Student: Which surface of the target does this minibinder cover? The target is a bacterial gamma-butyrobetaine dioxygenase, or possibly one domain of it.

Target sequence: MADPSSITPTAIRQEGPRALCIVWADGHRSVYDVRALRLACACARCVDEWTGEGRLDETKVPEDVRPIELHPVGRYAIQIEWSDGHASGIYPFRRLRELG

Starting binder, 79 residues: SLFMIKKVIRIIRNKLKRIHPYEAIDYEEFFNDILNSIDDPNVSEKMIKKKVQALIQMLREEFPELFTPELRELLRLIQ

Predicted structure:
């Protein structure tokens, strides 16, 4: 059973060139390496939606990839626009909490 | 189309309730948000599709058995 405060962000910010930070309503603080988040994209262009097999060639993701913009999707996810031009990635807060 | 999205979302909601009735409670707010968005003229179809993508991603990770070939075909029709 998920406590809603554990997946409700109170702040989302970039911290330096390589980190994204989320503070959750339960007080937990998650810090993500931004390239790791890019490599974890689960959109149909990056993974096969049904088998889970990766479609993303990691060598084509720049070492300095970073978020350009974050867009809310409902109250439960963010879309991240990446500096490599990739923007189809949507990250549910449940998943972000599990990753960090 | 929004009509097809609404139909597919209801199919998934009902299937989840039948197979995993207790866990389905935790997802009702996401289903309701999408269904209300479909009826809201201020919410674009593009935004609705993003909400569907987020919901499907969450459900696929927790309940992969929901996504039979028949359901996957329906989801392709609304992408």
């Amino acid at each position: 059973m998920a406590d809603p405060s554990s997946i409700t962000p109170t702040a989302i910010r970039q911290e330096g060139p390589r980190a994204l930070c989320i503070v959750w309503a339960d007080g937990h603080r998650s810090v993500y390496d931004v390239r790791a988040l890019r490599l974890a994209c689960a959109c149909a262009r990056c993974v096969d939606e049904w088998t889970g097999e990766g479609r993303l060639d990691e060598t084509k993701v720049p070492e300095d990839v970073r978020p350009i913009e974050l867009h809310p999707v409902g109250r439960y996810a963010i879309q991240i626009e990446w500096s490599d031009g990739h923007a189809s990635g949507i990250y549910p807060f449940r998943r972000l909490r599990e990753l960090g | 189309s929004l009509f097809m999205i609404k139909k597919v979302i209801r199919i998934i909601r009902n299937k989840l309730k039948r197979i995993h009735p207790y866990e389905a409670i935790d997802y009702e707010e996401f289903f309701n948000d999408i269904l209300n968005s479909i009826d809201d003229p201020n919410v674009s179809e593009k935004m609705i599709k993003k909400k569907v993508q987020a919901l499907i991603q969450m459900l696929r990770e927790e309940f992969p058995e929901l996504f039979t070939p028949e359901l996957r075909e329906l989801l392709r029709l609304i992408q």

Tutor: It covers a largely nonpolar patch formed by the target's Val73, Tyr76, Ile90 and Pro92, all on strands. Nearby, a target helix carries Arg94 and Arg95, and a loop carries Glu49 and Trp50. The binder lays its second and third helices over the patch, and its fourth meets the loop. All the structures and outcomes here are computed, with each verdict coming from a model's assessment of the interface and none from a measurement.

Student: What does the binder replacement Arg72Leu do?

Tutor: It gives a predicted loss against the starting design. Arg72, on the fourth helix, rests against the target's Trp50, and an arginine can favor an aromatic ring through its flat, positively charged end. Leucine has no such group, which may explain the loss, but the model cannot place this mutant reliably, so its contacts are unknown.

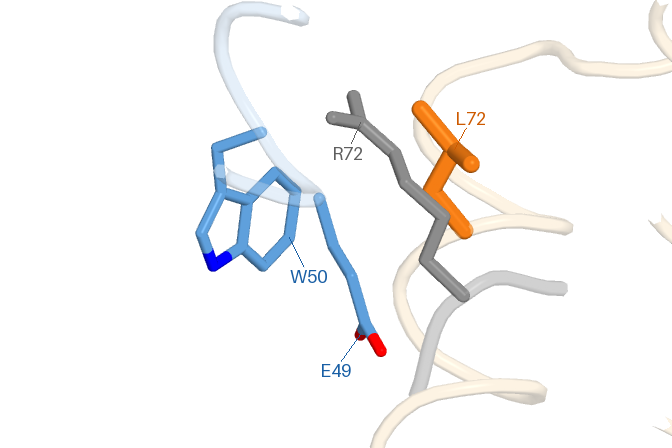
Arg72Leu is shown near the target's Glu49 and Trp50, with the old side chain in gray, the new one in orange and target residues in blue. Here and below, any dashes link polar atoms that lie close in one sampled model; a bond that most other predictions lack is treated as absent in the text.

Student: What about Ala54Phe?

Tutor: That mutant is predicted to bind more weakly than the start. Ala54, on the third helix, sits against the target's Tyr76. No dependable arrangement emerges with phenylalanine, so I can only infer that a large ring does not fit where a methyl group lets the helix lie close.

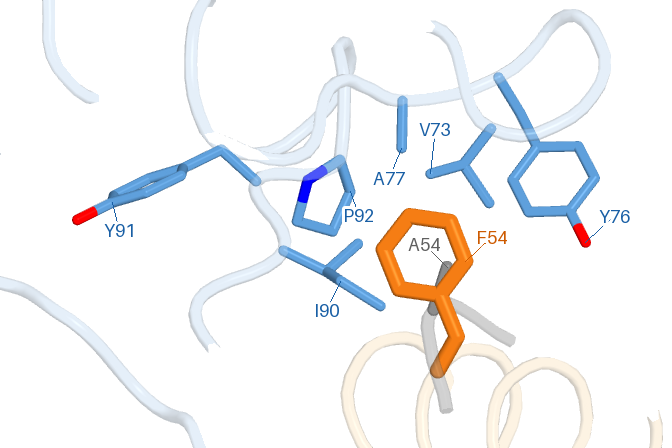
Ala54Phe is shown among the target's Val73, Tyr76, Ala77, Ile90, Tyr91 and Pro92.

Student: How does Arg72Glu fare?

Tutor: Computed binding goes down, and the start remains the running best. The replacement reverses the charge that lies against the target's Trp50, and a carboxylate is generally a poor partner for the face of an aromatic ring. That is a plausible reason, though the mutant's placement is too uncertain to confirm it.

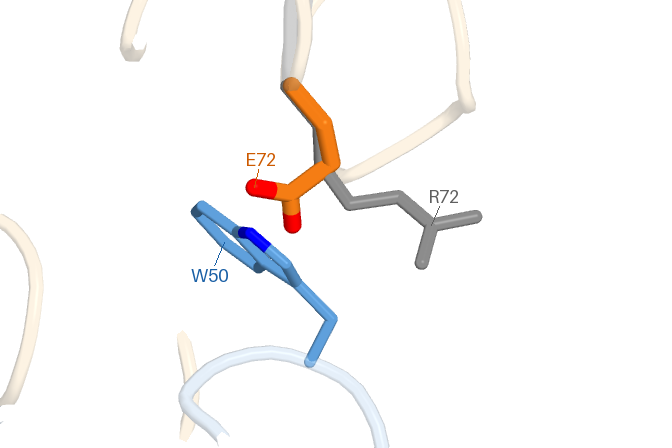
Arg72Glu is overlaid on the earlier design's pose, beside the target's Trp50.

Student: And Arg60Tyr together with Phe67Leu?

Tutor: By the model, this mutant is less likely to bind. Arg60, on the third helix, hydrogen bonds to the backbone of the target's Glu49 and leans on both that residue and Trp50. The binder's Phe67, in a loop, also touches Trp50. Both replacements therefore alter the hold on one target loop, but the new contacts are unresolved, and neither can be blamed alone.

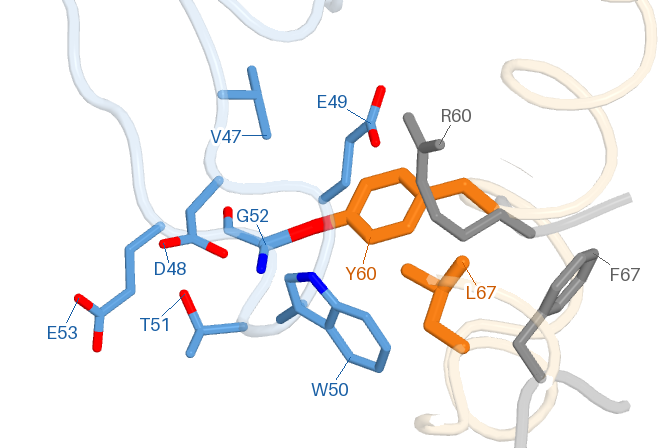
Arg60Tyr and Phe67Leu are shown along the target's stretch from Val47 to Glu53, including Glu49 and Trp50.

Student: What happens with Lys50Phe?

Tutor: It brings a large predicted gain and becomes the running best. The binder's Lys50, on the third helix, lies across the target's Val73 and Ile90 and hydrogen bonds to the target's Gln79. Phenylalanine gives up that bond and packs against all three. Elsewhere, the binder's Tyr27 stops packing against the target's Arg94. The likely lesson is that this mostly nonpolar spot suits a ring better than a charged side chain, even at the price of a hydrogen bond.

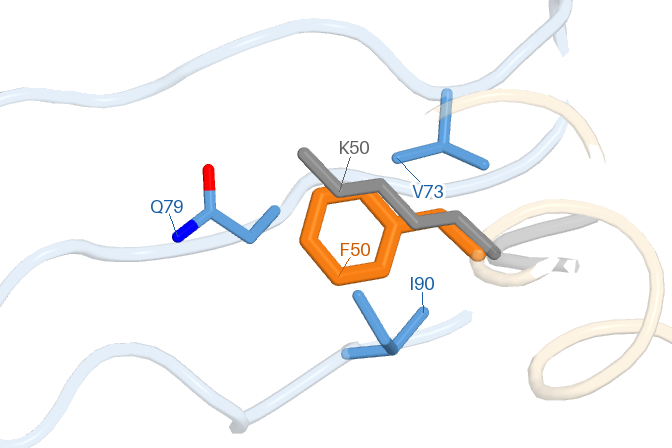
Lys50Phe is shown with the target's Val73, Gln79 and Ile90.

Student: With Phe50 carried forward, what do Asp33Trp and Arg72Phe do?

Tutor: Together they are predicted to destabilize the complex greatly. Asp33, on the second helix, touches the target's Tyr76 and hydrogen bonds to it, while Arg72 meets the target's Trp50. The model finds no trustworthy placement for the mutant. Bulky tryptophan may disrupt the fit at Tyr76, and phenylalanine removes the charge beside Trp50, but their shares of the loss cannot be separated.

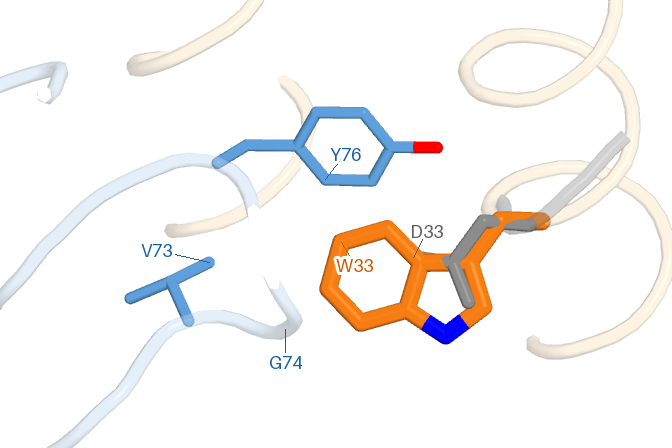
Asp33Trp is shown with the target's Val73, Gly74 and Tyr76.

Student: What does Glu61Asp do?

Tutor: Computed binding stays about the same, so the running best keeps its glutamate. This third-helix residue forms a salt bridge with the target's Arg95 in the starting design, but in the running best its notable feature is lying near the like charge of the target's Glu98. The shorter aspartate avoids that approach yet only grazes Arg95.

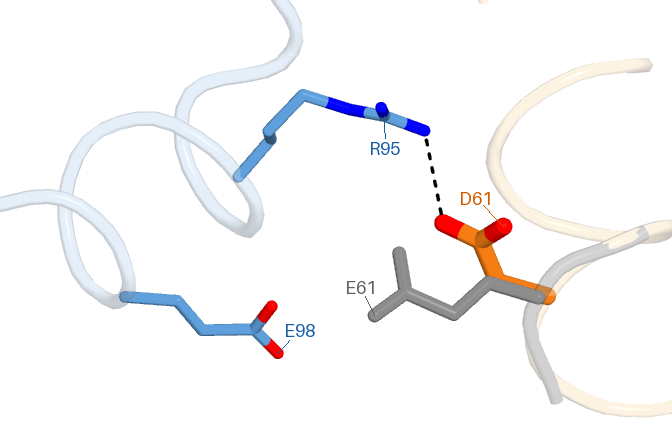
Glu61Asp is shown with the target's Arg95 and Glu98.

Student: How about Arg72Met?

Tutor: The mutant is predicted to bind more weakly than the running best. Methionine keeps the contact with the target's Trp50 and adds one with Glu49. However, the binder's Arg60 stops packing against those two residues, and its Phe67 loses Trp50. Touching the tryptophan is apparently not enough, and arginine may also help its neighbors settle against that loop.

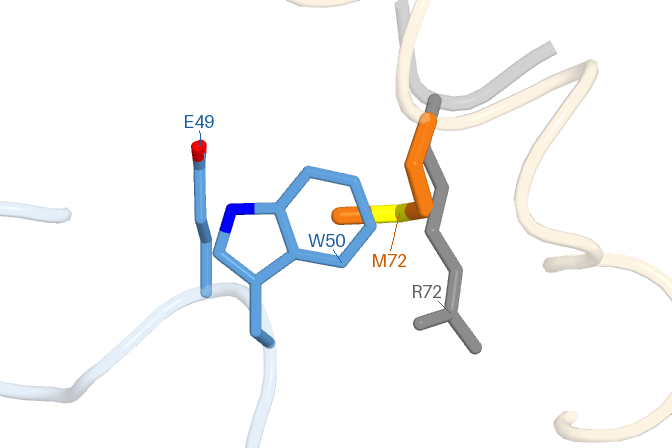
Arg72Met is shown beside the target's Glu49 and Trp50.

Student: What comes of pairing Asp26Glu with Glu61Tyr?

Tutor: A predicted loss. Position 26, on the second helix, touches the target's Met1 with either side chain. Tyr61 replaces the like-charge approach to the target's Glu98 with a hydrogen bond and packing, and the binder's Tyr27 regains its packing against the target's Arg94. Those changes look favorable, so the contacts do not explain the result.

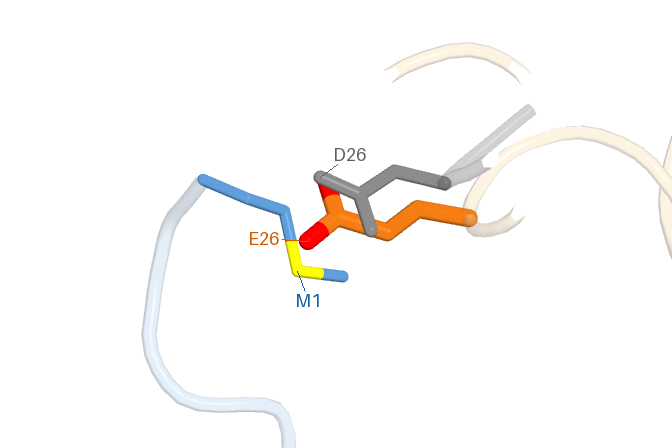
Asp26Glu is shown next to the target's Met1.

Student: And Ile34Leu?

Tutor: Computed binding goes down. Ile34, on the second helix, only brushes the target's Tyr76, and leucine makes no consistent contact with the target, although the binder's Tyr27 again settles against the target's Arg94. So small a contact hardly accounts for the loss. Perhaps the shape of isoleucine matters for how the binder's own helices fit together.

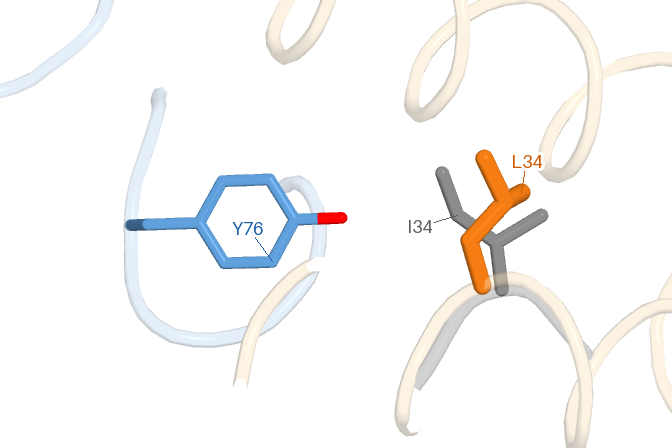
Ile34Leu is shown near the target's Tyr76.

Student: What is the effect of Ala54Val?

Tutor: It causes a large predicted loss. Alanine lies against the target's Tyr76, and with valine the model no longer settles on a reliable complex. Valine branches close to the backbone and is less favorable in a helix. Since phenylalanine also loses here, the simplest inference is that there is little room beyond a methyl group.

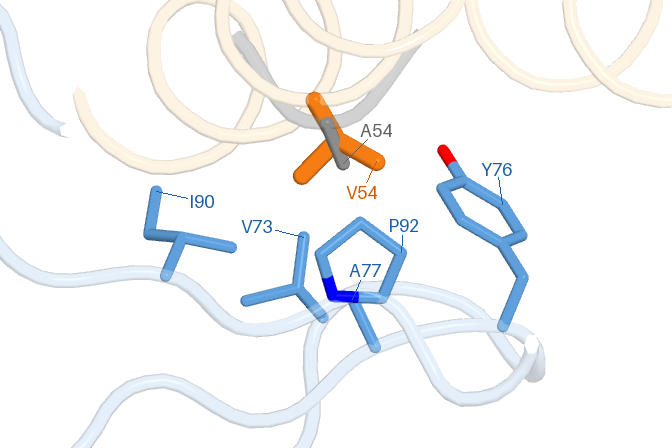
Ala54Val is shown among the target's Val73, Tyr76, Ala77, Ile90 and Pro92.

Student: What about Gln57Ile combined with Glu61Asp?

Tutor: This mutant is predicted to bind more tightly, and both replacements enter the running best. Gln57, on the third helix, hydrogen bonds to the backbone of the target's Ile90 and touches Pro92. Isoleucine trades that bond for nonpolar contact with the target's Ala42, Ile90 and Pro92. Asp61 now forms a salt bridge with the target's Arg95, in place of glutamate's approach to Glu98. The binder's Tyr27 regains packing against the target's Arg94, while its Arg60 lets go of the target's Glu49 and Trp50. Because Glu61Asp alone makes little difference, Ile57 probably drives the gain, though the two may cooperate.

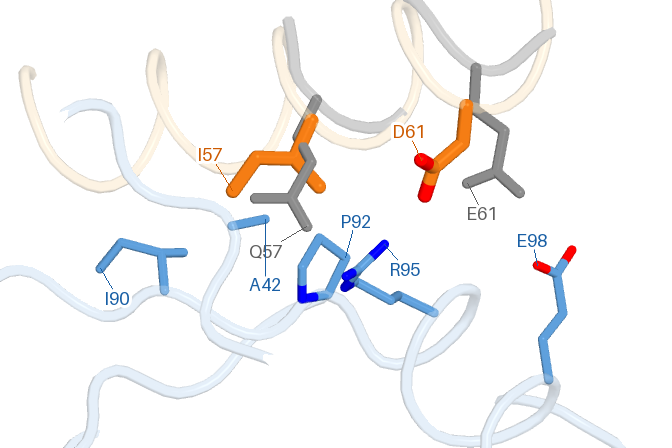
Gln57Ile and Glu61Asp are shown with the target's Ala42, Ile90, Pro92, Arg95 and Glu98.

Student: How does Phe30Thr compare with that design?

Tutor: It is predicted to stabilize the complex, so Thr30 is carried forward. Phe30, on the second helix, contacts the target's Tyr76 and Arg94, whereas threonine keeps only Tyr76. Arg94 also loses a hydrogen bond with the binder's Tyr27 and a salt bridge with the binder's Glu62, but the binder's Glu29 gains a salt bridge with the target's Arg75. A smaller side chain may let this helix sit more favorably, though such a mixed exchange leaves the cause uncertain.

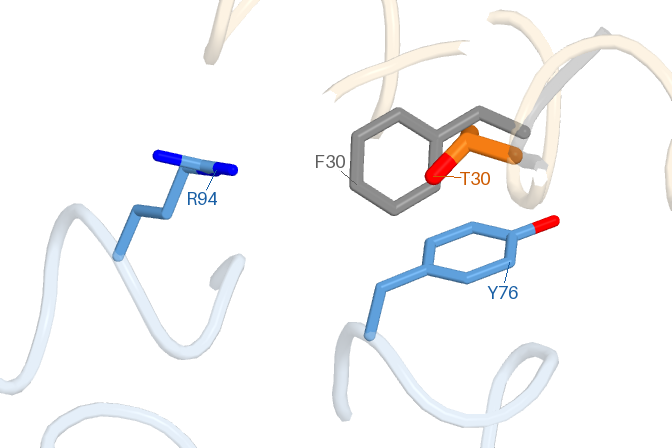
Phe30Thr is shown with the target's Tyr76 and Arg94.

Student: And Thr30Met at the same position?

Tutor: That makes the design less likely to bind, by the model. Methionine still touches the target's Tyr76, and the binder's Tyr27 recovers its hydrogen bond to the target's Arg94. But the binder's Asp26 loses a hydrogen bond to the backbone of the target's Ala2, its Met58 leaves Tyr76, and its Asp61 loses the salt bridge to the target's Arg95. With threonine ahead of both methionine and phenylalanine, a compact side chain seems to suit this position.

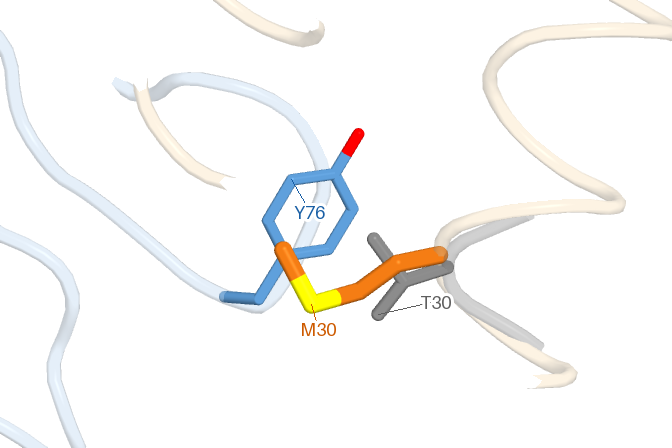
Thr30Met is shown beside the target's Tyr76.

Student: What do Asp26Ile and Asp61Tyr do together?

Tutor: They give a predicted loss. Asp26 touches the target's Met1 and hydrogen bonds to the backbone of Ala2, while isoleucine merely skims the target's Ala2 and Arg94. Tyr61 gives up the salt bridge to the target's Arg95 and finds no lasting partner. The binder's Tyr27 and Met58 also stop packing against Arg94. Each replacement removes a polar interaction, so either or both could be responsible.

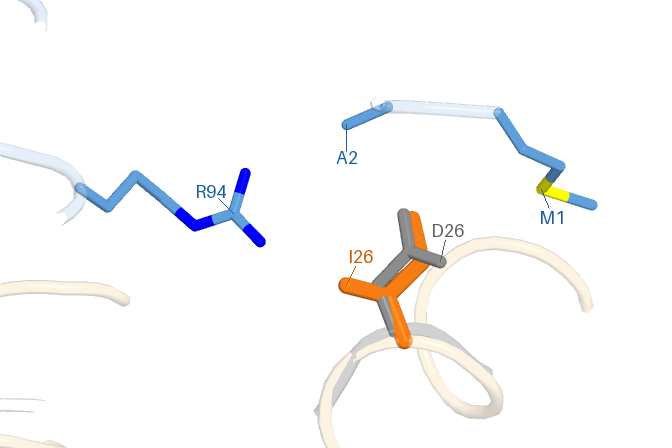
Asp26Ile is shown with the target's Met1, Ala2 and Arg94.

Student: How does Arg60Leu with Arg72Glu fare?

Tutor: Computed binding goes down. In the running best, Arg60 has only a glancing contact with the target's Ala42. Leucine there reaches the target's Trp50, and Glu72 still lies against that ring, but the binder's Asp61 now comes close to the like-charged target Glu98. Removing two positive charges and adding a negative one near an acidic target loop may be unfavorable. That fits the loss with Arg72Glu alone, while the effect of Leu60 remains unknown.

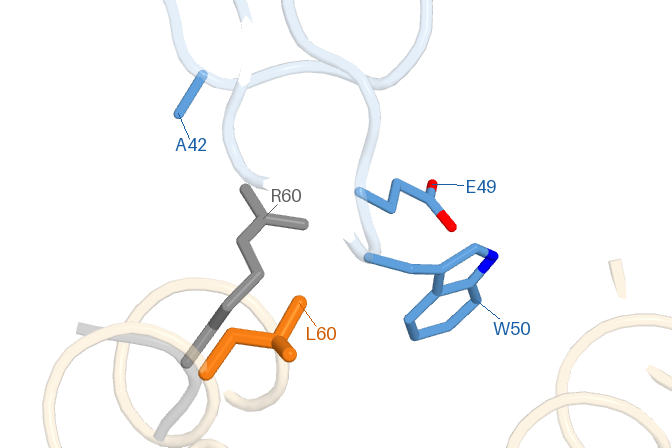
Arg60Leu is shown with the target's Ala42, Glu49 and Trp50.

Student: Which design is best overall?

Tutor: The one carrying Phe30Thr, Lys50Phe, Gln57Ile and Glu61Asp. It is predicted to bind far more tightly than the start, and its interface is modelled with confidence.

Its sequence is: SLFMIKKVIRIIRNKLKRIHPYEAIDYEETFNDILNSIDDPNVSEKMIKFKVQALIIMLRDEFPELFTPELRELLRLIQ

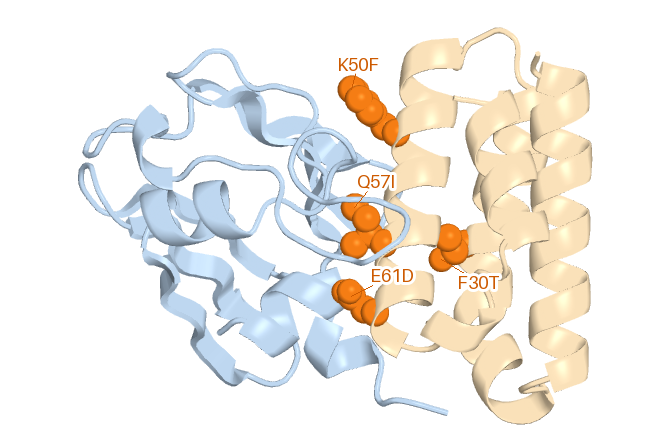
The whole final complex is shown with the target in pale blue, the binder in pale orange and the side chains that differ from the start as orange spheres.

Student: So what does this target want from a binder?

Tutor: The predictions favor a nonpolar face on the binder's third helix, with an aromatic ring at position 50 over the target's Val73 and Ile90, and probably a branched nonpolar residue at 57 against the target's Ala42, Ile90 and Pro92. Between them, position 54 does best as alanine, close against the target's Tyr76. The binder's Met47, Lys51 and Met58 complete that face, though no mutant tests them.

Around that core, the favored design has compact threonine at 30 and a hydrogen-bonding aspartate at 33, both beside the target's Tyr76. It also has aspartate at 26 for the backbone of the target's Ala2, aspartate at 61 for the target's Arg95, and arginine at 72 against the target's Trp50. The support for positions 26, 33 and 61 is less direct, since it comes from paired replacements.

The predictions argue against enlarging binder position 54, putting a bulky residue at 30, swapping Ile34 for leucine, or making 72 nonpolar or acidic.